The target is large ribosomal subunit protein uL29 from Gemmatimonadota.

Target sequence: MNAQEIRDLTDDEIDVQIETARTELFDLRFRASFEETDTGMIGKTRRLVARLMTIRHERKQVGDTDG

Starting nanobody, numbered sequentially rather than by an antibody scheme: QVQLVESGGGPVEAGGSLRLSCAASGRTSSIKTMAWFRQAPGKEREFLSVLIWSDGSTSIADSVKGRFTMSRDPAKITVYLQMNGLKPEDTAVYYCAASRLIIIGGTLPEFYARDWGQGTQVTVSS

Predicted complex (target, then binder):
């Protein structure tokens, strides 16, 4: 999911996608402690969370500065 | 906007099989997840399966696991629900849904399904 696709989401959808991605990240890290896992997925999921949070933060700043 | 059209429903004998199709058109690049639901008469809508478009991975509800399988045609924006060993309790309207979210954890909450088909009737006779 790229930045433009994220910008097409509502605030609620972004919040849900963040929570879903964080849950997956926790599961991936837990599985990595005792079984072979795709460590590339951990990196991809981390970057997705970061992109989501960046765009969500930009929306909050616009609301705050209009304030 | 995304338009979803289900097909392949109809009458079928108990123990039989059907394959439902759902074709998407319009702004299909926005689709990240597609899902199947059903609603039996007098019951709430029930989640059946979800497919993550990027890798084709699927999750199937426990109630139909082993009998229903979800798949896709990546050349067309189309998903399928293969239904085997059909029972009279599978009689319902079957709905296709699409979401812009990448669903992790095996279900799609109805609230996050942006686009819905009109449904196709499946009737299983004993």
């Amino acid at each position: 999911m790229n930045a433009q696709e994220i910008r097409d989401l509502t605030d609620d959808e972004i919040d849900v996608q963040i929570e879903t991605a964080r849950t997956e990240l926790f599961d991936l890290r837990f599985r990595a402690s005792f079984e072979e896992t795709d460590t590339g997925m951990i990196g991809k999921t981390r970057r997705l969370v970061a992109r989501l949070m960046t765009i969500r933060h930009e929306r909050k700043q616009v609301g705050d500065t209009d304030g | 906007q995304v338009q979803l059209v289900e097909s392949g429903g109809g009458p079928v004998e108990a123990g039989g099989s059907l394959r439902l199709s759902c074709a998407a058109s319009g702004r299909t690049s926005s689709i990240k997840t597609m899902a199947w639901f059903r609603q039996a008469p007098g019951k709430e809508r029930e989640f059946l399966s979800v497919l993550i478009w990027s890798d084709g991975s699927t999750s199937i509800a426990d109630s139909v696991k082993g009998r229903f399988t979800m798949s896709r045609d990546p050349a067309k924006i189309t998903v399928y629900l293969q239904m085997n060993g059909l029972k009279p309790e599978d009689t319902a309207v079957y709905y296709c849904a699409a979401s812009r979210l990448i669903i992790i954890g095996g279900t799609l909450p109805e609230f996050y399904a942006r686009d819905w088909g009109q449904g196709t009737q499946v009737t299983v006779s004993s």

All structures and binding outcomes described here were computed, not measured.

With I102T, the nanobody was predicted to bind more loosely than the starting design, which served as the reference. Ile102, in the binder's CDR3 loop, had rested against target Met1 and made a backbone hydrogen bond to target Gln17. The mutant could not be placed reliably, but smaller, more polar threonine was probably a poorer partner for methionine.

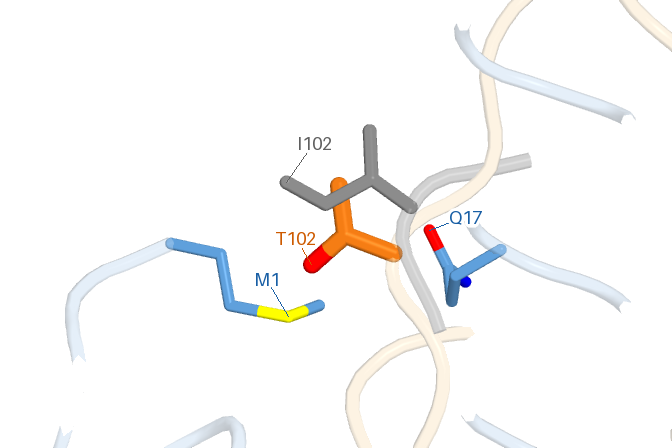
I102T beside target Met1 and Gln17, with the old side chain gray, the new one orange and target residues blue. Each close-up shows one of several predicted models, with close polar atoms joined by dashes; only those that persist from model to model count as bonds in the text.

Predicted binding went down with L101F. In the reference, CDR3 residue Leu101 nestled among target Leu9, Glu13 and Val16. Phenylalanine kept the hydrophobic character yet gave no dependable bound structure, suggesting that a rigid ring fitted this space poorly.

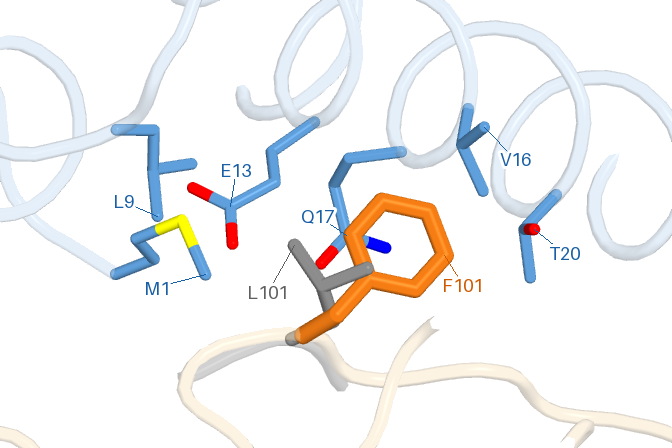
L101F overlaid on the reference pose, near target Leu9, Glu13, Val16 and Gln17.

The I102L mutant looked like a worse binder than the reference in the predictions. Its position was too uncertain to show whether the contacts with target Met1 and Gln17 survived. Leucine matches isoleucine in size and hydrophobicity, so the branching of the side chain appeared to matter.

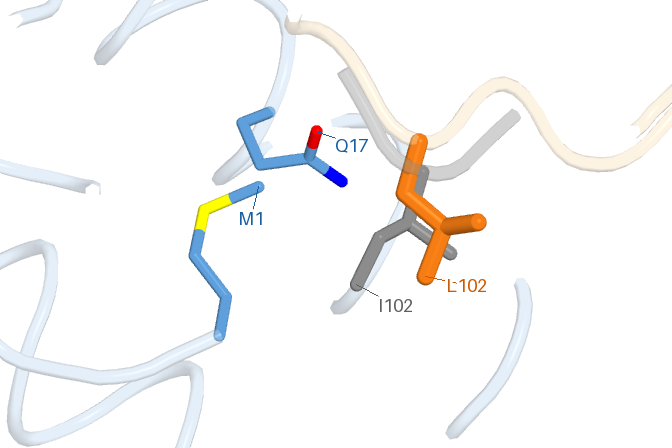
I102L with target Met1 and Gln17.

Following R27H, K32R, R100F and I102H together, the binder was expected to hold the target less tightly. In CDR1, Arg27 had grazed target Asp8, and Lys32 had formed a salt bridge with target Glu5. In CDR3, Arg100 had hydrogen-bonded to the backbone of target Asp8 and leaned on target Leu9, while Ile102 met target Met1. No convincing complex emerged. Phenylalanine cannot supply arginine's side-chain hydrogen bond, but any of the changes could have contributed.

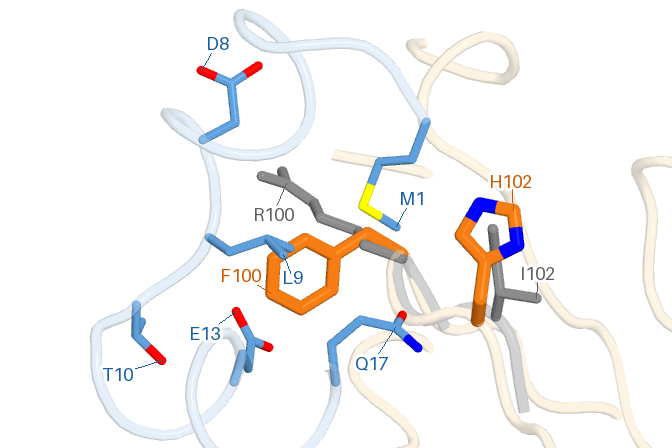
R100F and I102H overlaid on the reference pose, near target Met1, Asp8, Leu9 and Gln17.

When the binder carried K32L, its computed affinity fell. Leucine has no charge with which to replace the salt bridge from binder Lys32 to target Glu5. The mutant's placement was uncertain, but losing that pairing was the simplest explanation.

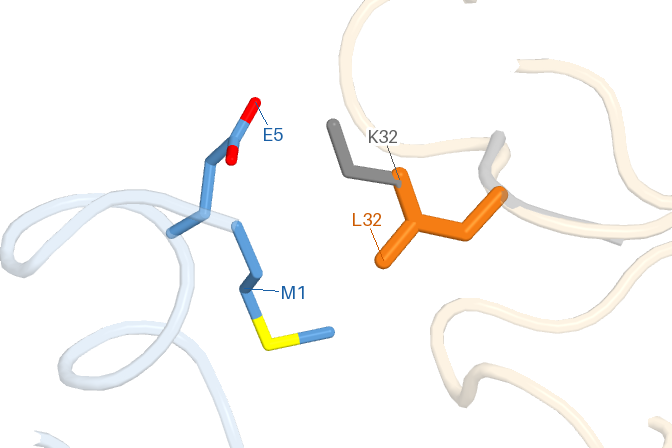
K32L overlaid on the reference pose, beside target Met1 and Glu5.

As for R27Y, I104H, Y112I and R114H combined, this mutant was predicted to bind far more loosely and had no reliable pose. Besides binder Arg27, at the margin of the site, it altered three CDR3 contacts. Ile104 had lain against target Thr20 and Glu24, and Arg114 had formed a salt bridge with target Glu13. Binder Tyr112 had covered target Asp12, Glu13 and Val16, hydrogen-bonding to the first. Giving up both that ring and a charge pair may have been costly, although the effects were not separated.

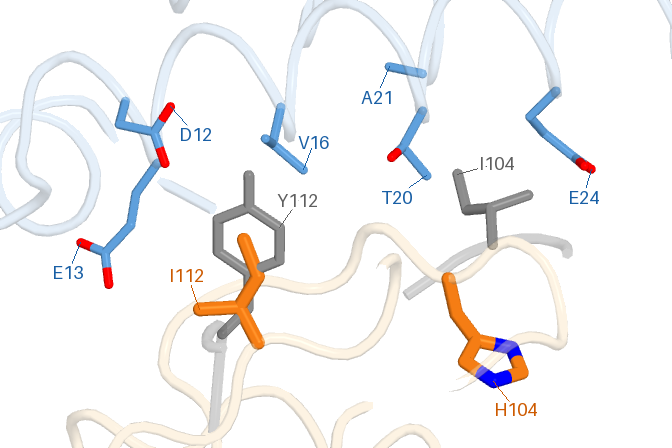
I104H and Y112I overlaid on the reference pose, near target Asp12, Val16, Thr20 and Glu24.

Modelled binding dropped steeply with L101G, F111Q, Y112W and R114Y, all in CDR3. Binder Phe111 had only brushed target Asp12. Glycine, however, removed the side chain that had sat among target Leu9, Glu13 and Val16, tryptophan enlarged the ring over target Asp12, and tyrosine offered target Glu13 no charge. With no trustworthy structure, the loss could not be assigned to one change.

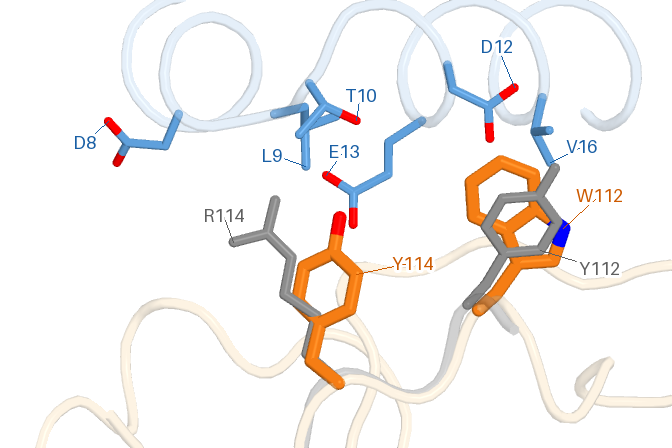
Y112W and R114Y overlaid on the reference pose, near target Asp12, Glu13 and Val16.

The mutant with R100Y, F111H, Y112M and R114N looked, by computation, like a worse binder than the reference. It gave up the arginines that had engaged the target's Asp8 backbone and Glu13, and replaced both aromatic residues near target Asp12. Its own contacts were unresolved, but removing positive charge opposite so acidic a surface was a plausible cause.

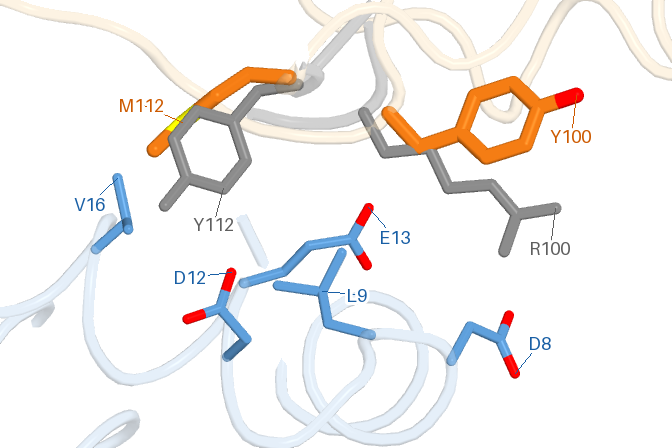
Y112M and R100Y overlaid on the reference pose, near target Asp8, Leu9, Asp12 and Val16.

Following Y112F, the binder was predicted to grip the target more tightly, and this mutant became the reference. Removing the hydroxyl ended the hydrogen bond to target Asp12. The ring stayed against target Asp12 and Val16, though no longer Glu13, and binder Ile104 gained a contact with target Ala21. The hydrogen bond may have been worth little, since a hydroxyl must give up bonds to water to form one at an interface.

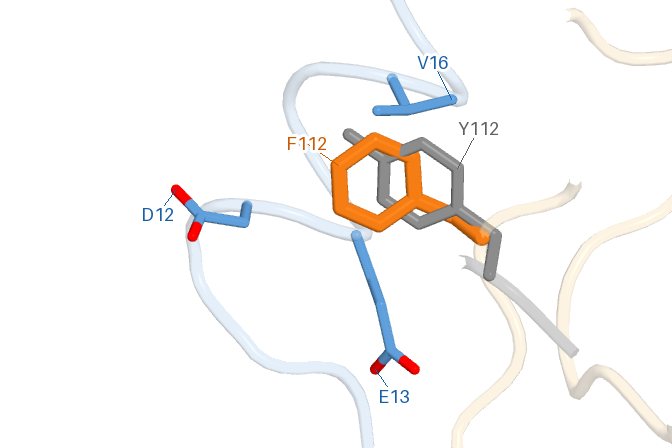
Y112F with target Asp12, Glu13 and Val16.

When the binder carried I103L, its predicted affinity fell sharply. Ile103, in CDR3, had made no consistent contact with the target, and the mutant could not be positioned with confidence. Contacts therefore did not explain the result, though an effect on loop shape was possible.

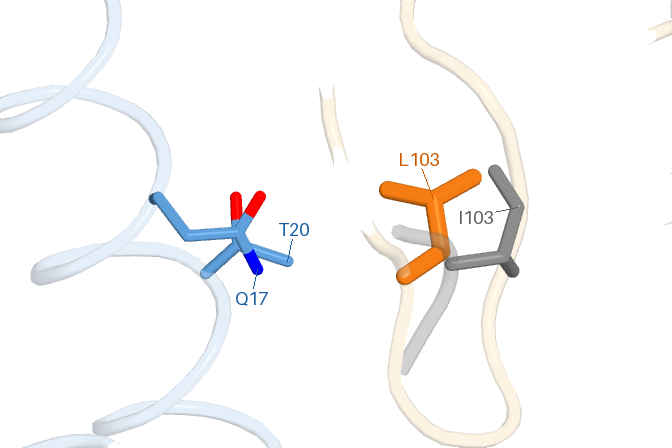
I103L with target Gln17 and Thr20.

With R100D, the binder was predicted to attach far more loosely. In the current reference, binder Arg100 lay against target Leu9. Aspartate is much shorter and would bring a negative charge toward target Glu5, Asp8 and Glu13. Lost packing and repulsion were both likely, although there was no firm pose to show either.

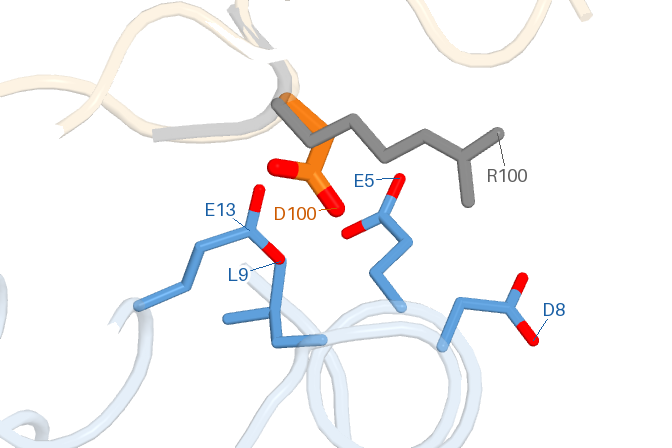
R100D overlaid on the reference pose, near target Glu5, Asp8, Leu9 and Glu13.

Computed binding went up with P109M, which joined Y112F in the reference. Pro109, in CDR3, had only skimmed target Thr20, and methionine made no lasting contact. The differences lay elsewhere: binder Leu108 came to rest on target Val16, binder Leu101 left that residue, and binder Ile104 lost target Ala21 and Glu24. Releasing proline's backbone constraint may have let the loop settle differently, but the contacts alone did not account for the gain.

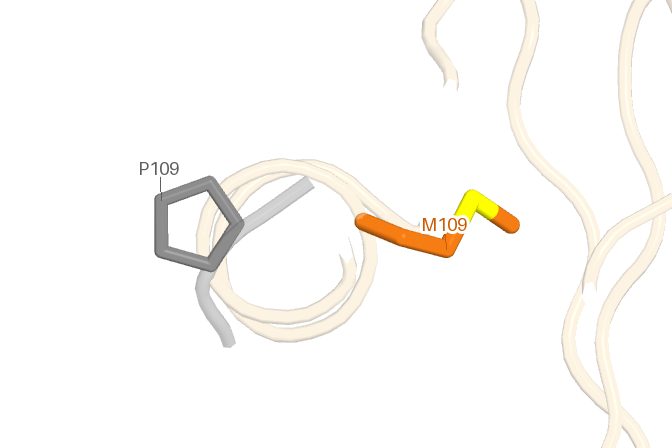
P109M with the two binders superimposed and no target residue near enough to be drawn.

The L108H mutant was modelled as a worse binder than the reference. Both the old leucine and the new histidine at this CDR3 position lay against target Val16. The contact thus survived, and the more polar ring was perhaps a poorer match for valine in this version of the loop.

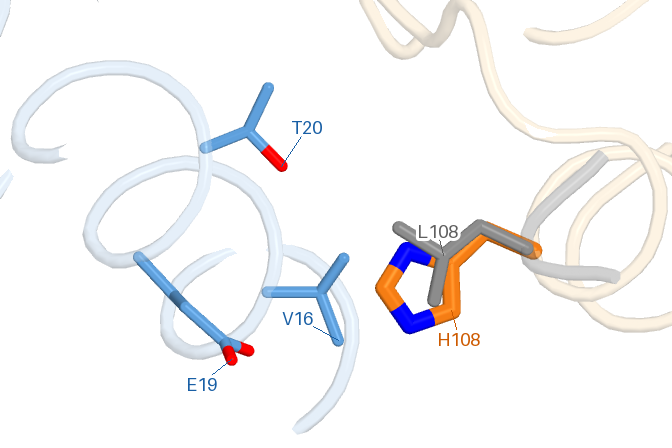
L108H with target Val16, Glu19 and Thr20.

Following R100D, L101V, F112M and R114F, the binder was expected to bind much less tightly, and no credible complex was found. In the reference, binder Arg100 had engaged the target's Asp8 backbone and Leu9, and binder Leu101 had touched target Leu9, Glu13 and Gln17. Binder Phe112 had covered target Asp12, Glu13 and Val16, while binder Arg114 paired with that same glutamate. R100D had already been very damaging alone, so the result said little about the other changes.

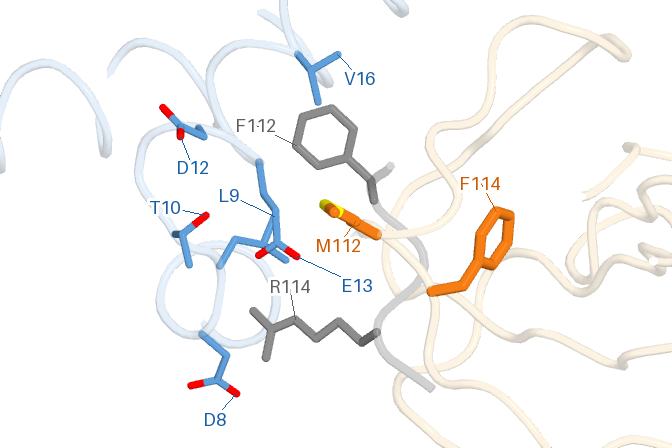
F112M and R114F overlaid on the reference pose, near target Asp12, Glu13 and Val16.

When the binder carried R114W alone, its computed affinity fell steeply. A bulky, neutral ring replaced the arginine that had formed the salt bridge with target Glu13, and the pose became uncertain. This suggested that the charge pair was important, although tryptophan's size could also have interfered.

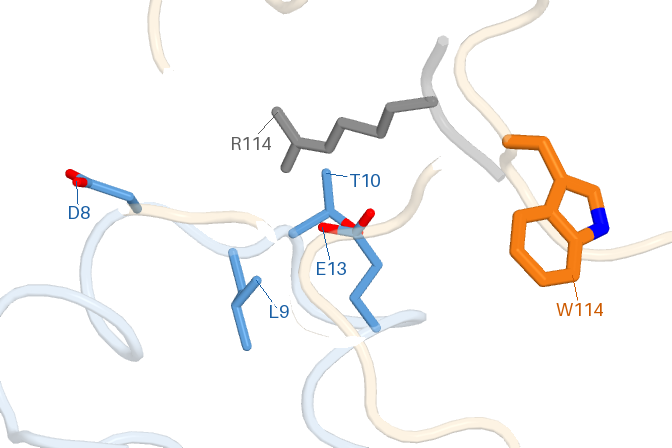
R114W overlaid on the reference pose, near target Asp8, Leu9, Thr10 and Glu13.

As for I102V, the mutant was predicted to bind more loosely. Valine kept the backbone hydrogen bond to target Gln17 but lost the contact with target Met1. Taken with the threonine and leucine mutants, this implied that the position benefited from both the reach and the shape of isoleucine.

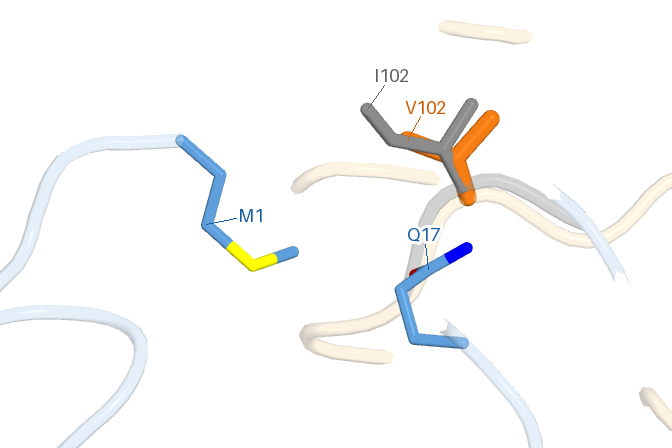
I102V with target Met1 and Gln17.

Predicted binding went up with D55G, I103L, I104P and L108H together, and all four were kept. Binder position 55, in CDR2, had no persistent contact before or after. In CDR3, Ile103 had by now settled against target Thr20, whereas Leu103 only grazed target Val16 and Thr20. Binder Pro104 took up the packing on target Thr20, where Ile104 had no longer held a steady contact. Binder His108 stayed on target Val16, and binder Leu101 regained it. I103L and L108H had each been unfavorable alone, the former in an earlier reference, so their effects seemed to depend on context. Proline may have reshaped the loop to accommodate them, but no single change could be credited.

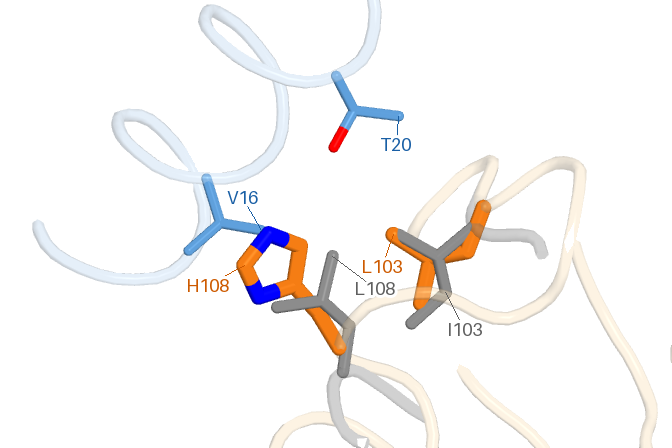
L108H and I103L with target Val16 and Thr20.

The best design carried D55G, I103L, I104P, L108H, P109M and Y112F. Its interface was modelled with confidence, and it was predicted to bind far better than the starting nanobody.

Final sequence: QVQLVESGGGPVEAGGSLRLSCAASGRTSSIKTMAWFRQAPGKEREFLSVLIWSGGSTSIADSVKGRFTMSRDPAKITVYLQMNGLKPEDTAVYYCAASRLILPGGTHMEFFARDWGQGTQVTVSS

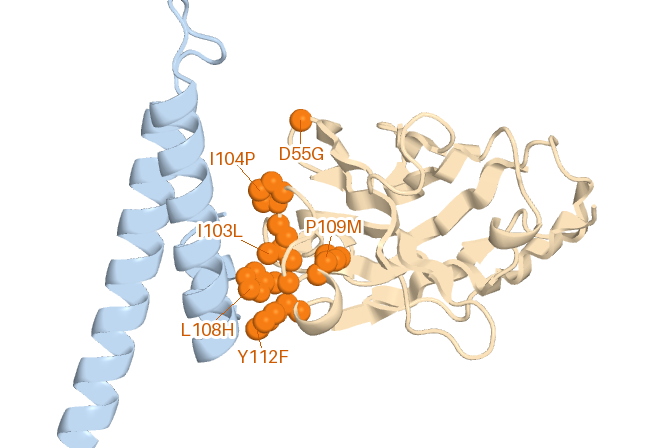
The whole final complex, with the target pale blue, the binder pale orange and the side chains that differ from the start as orange spheres.

The predictions favored a binder that brought positive charge to the target's acidic residues and well-fitted hydrophobic groups to the nonpolar ones between them. The charge came from binder Lys32, paired with target Glu5, from binder Arg114, which reached target Glu13 and the Asp8 backbone, and from binder Arg100, lying against target Leu9. For packing, the preferred binder residues were leucine at 101 among target Leu9, Glu13, Val16 and Gln17, isoleucine at 102 against target Met1 with a backbone hydrogen bond to target Gln17, and phenylalanine at 112 over target Asp12, Glu13 and Val16.

Binder positions 103, 104, 108 and 109 were best treated as a unit. Methionine was preferred to proline at 109, while Pro104 on target Thr20 and His108 on target Val16 were supported only as part of a combination. The predictions argued against removing or reversing the positive charges, putting a bulky ring at binder position 101, or replacing binder Ile102 even with a close relative.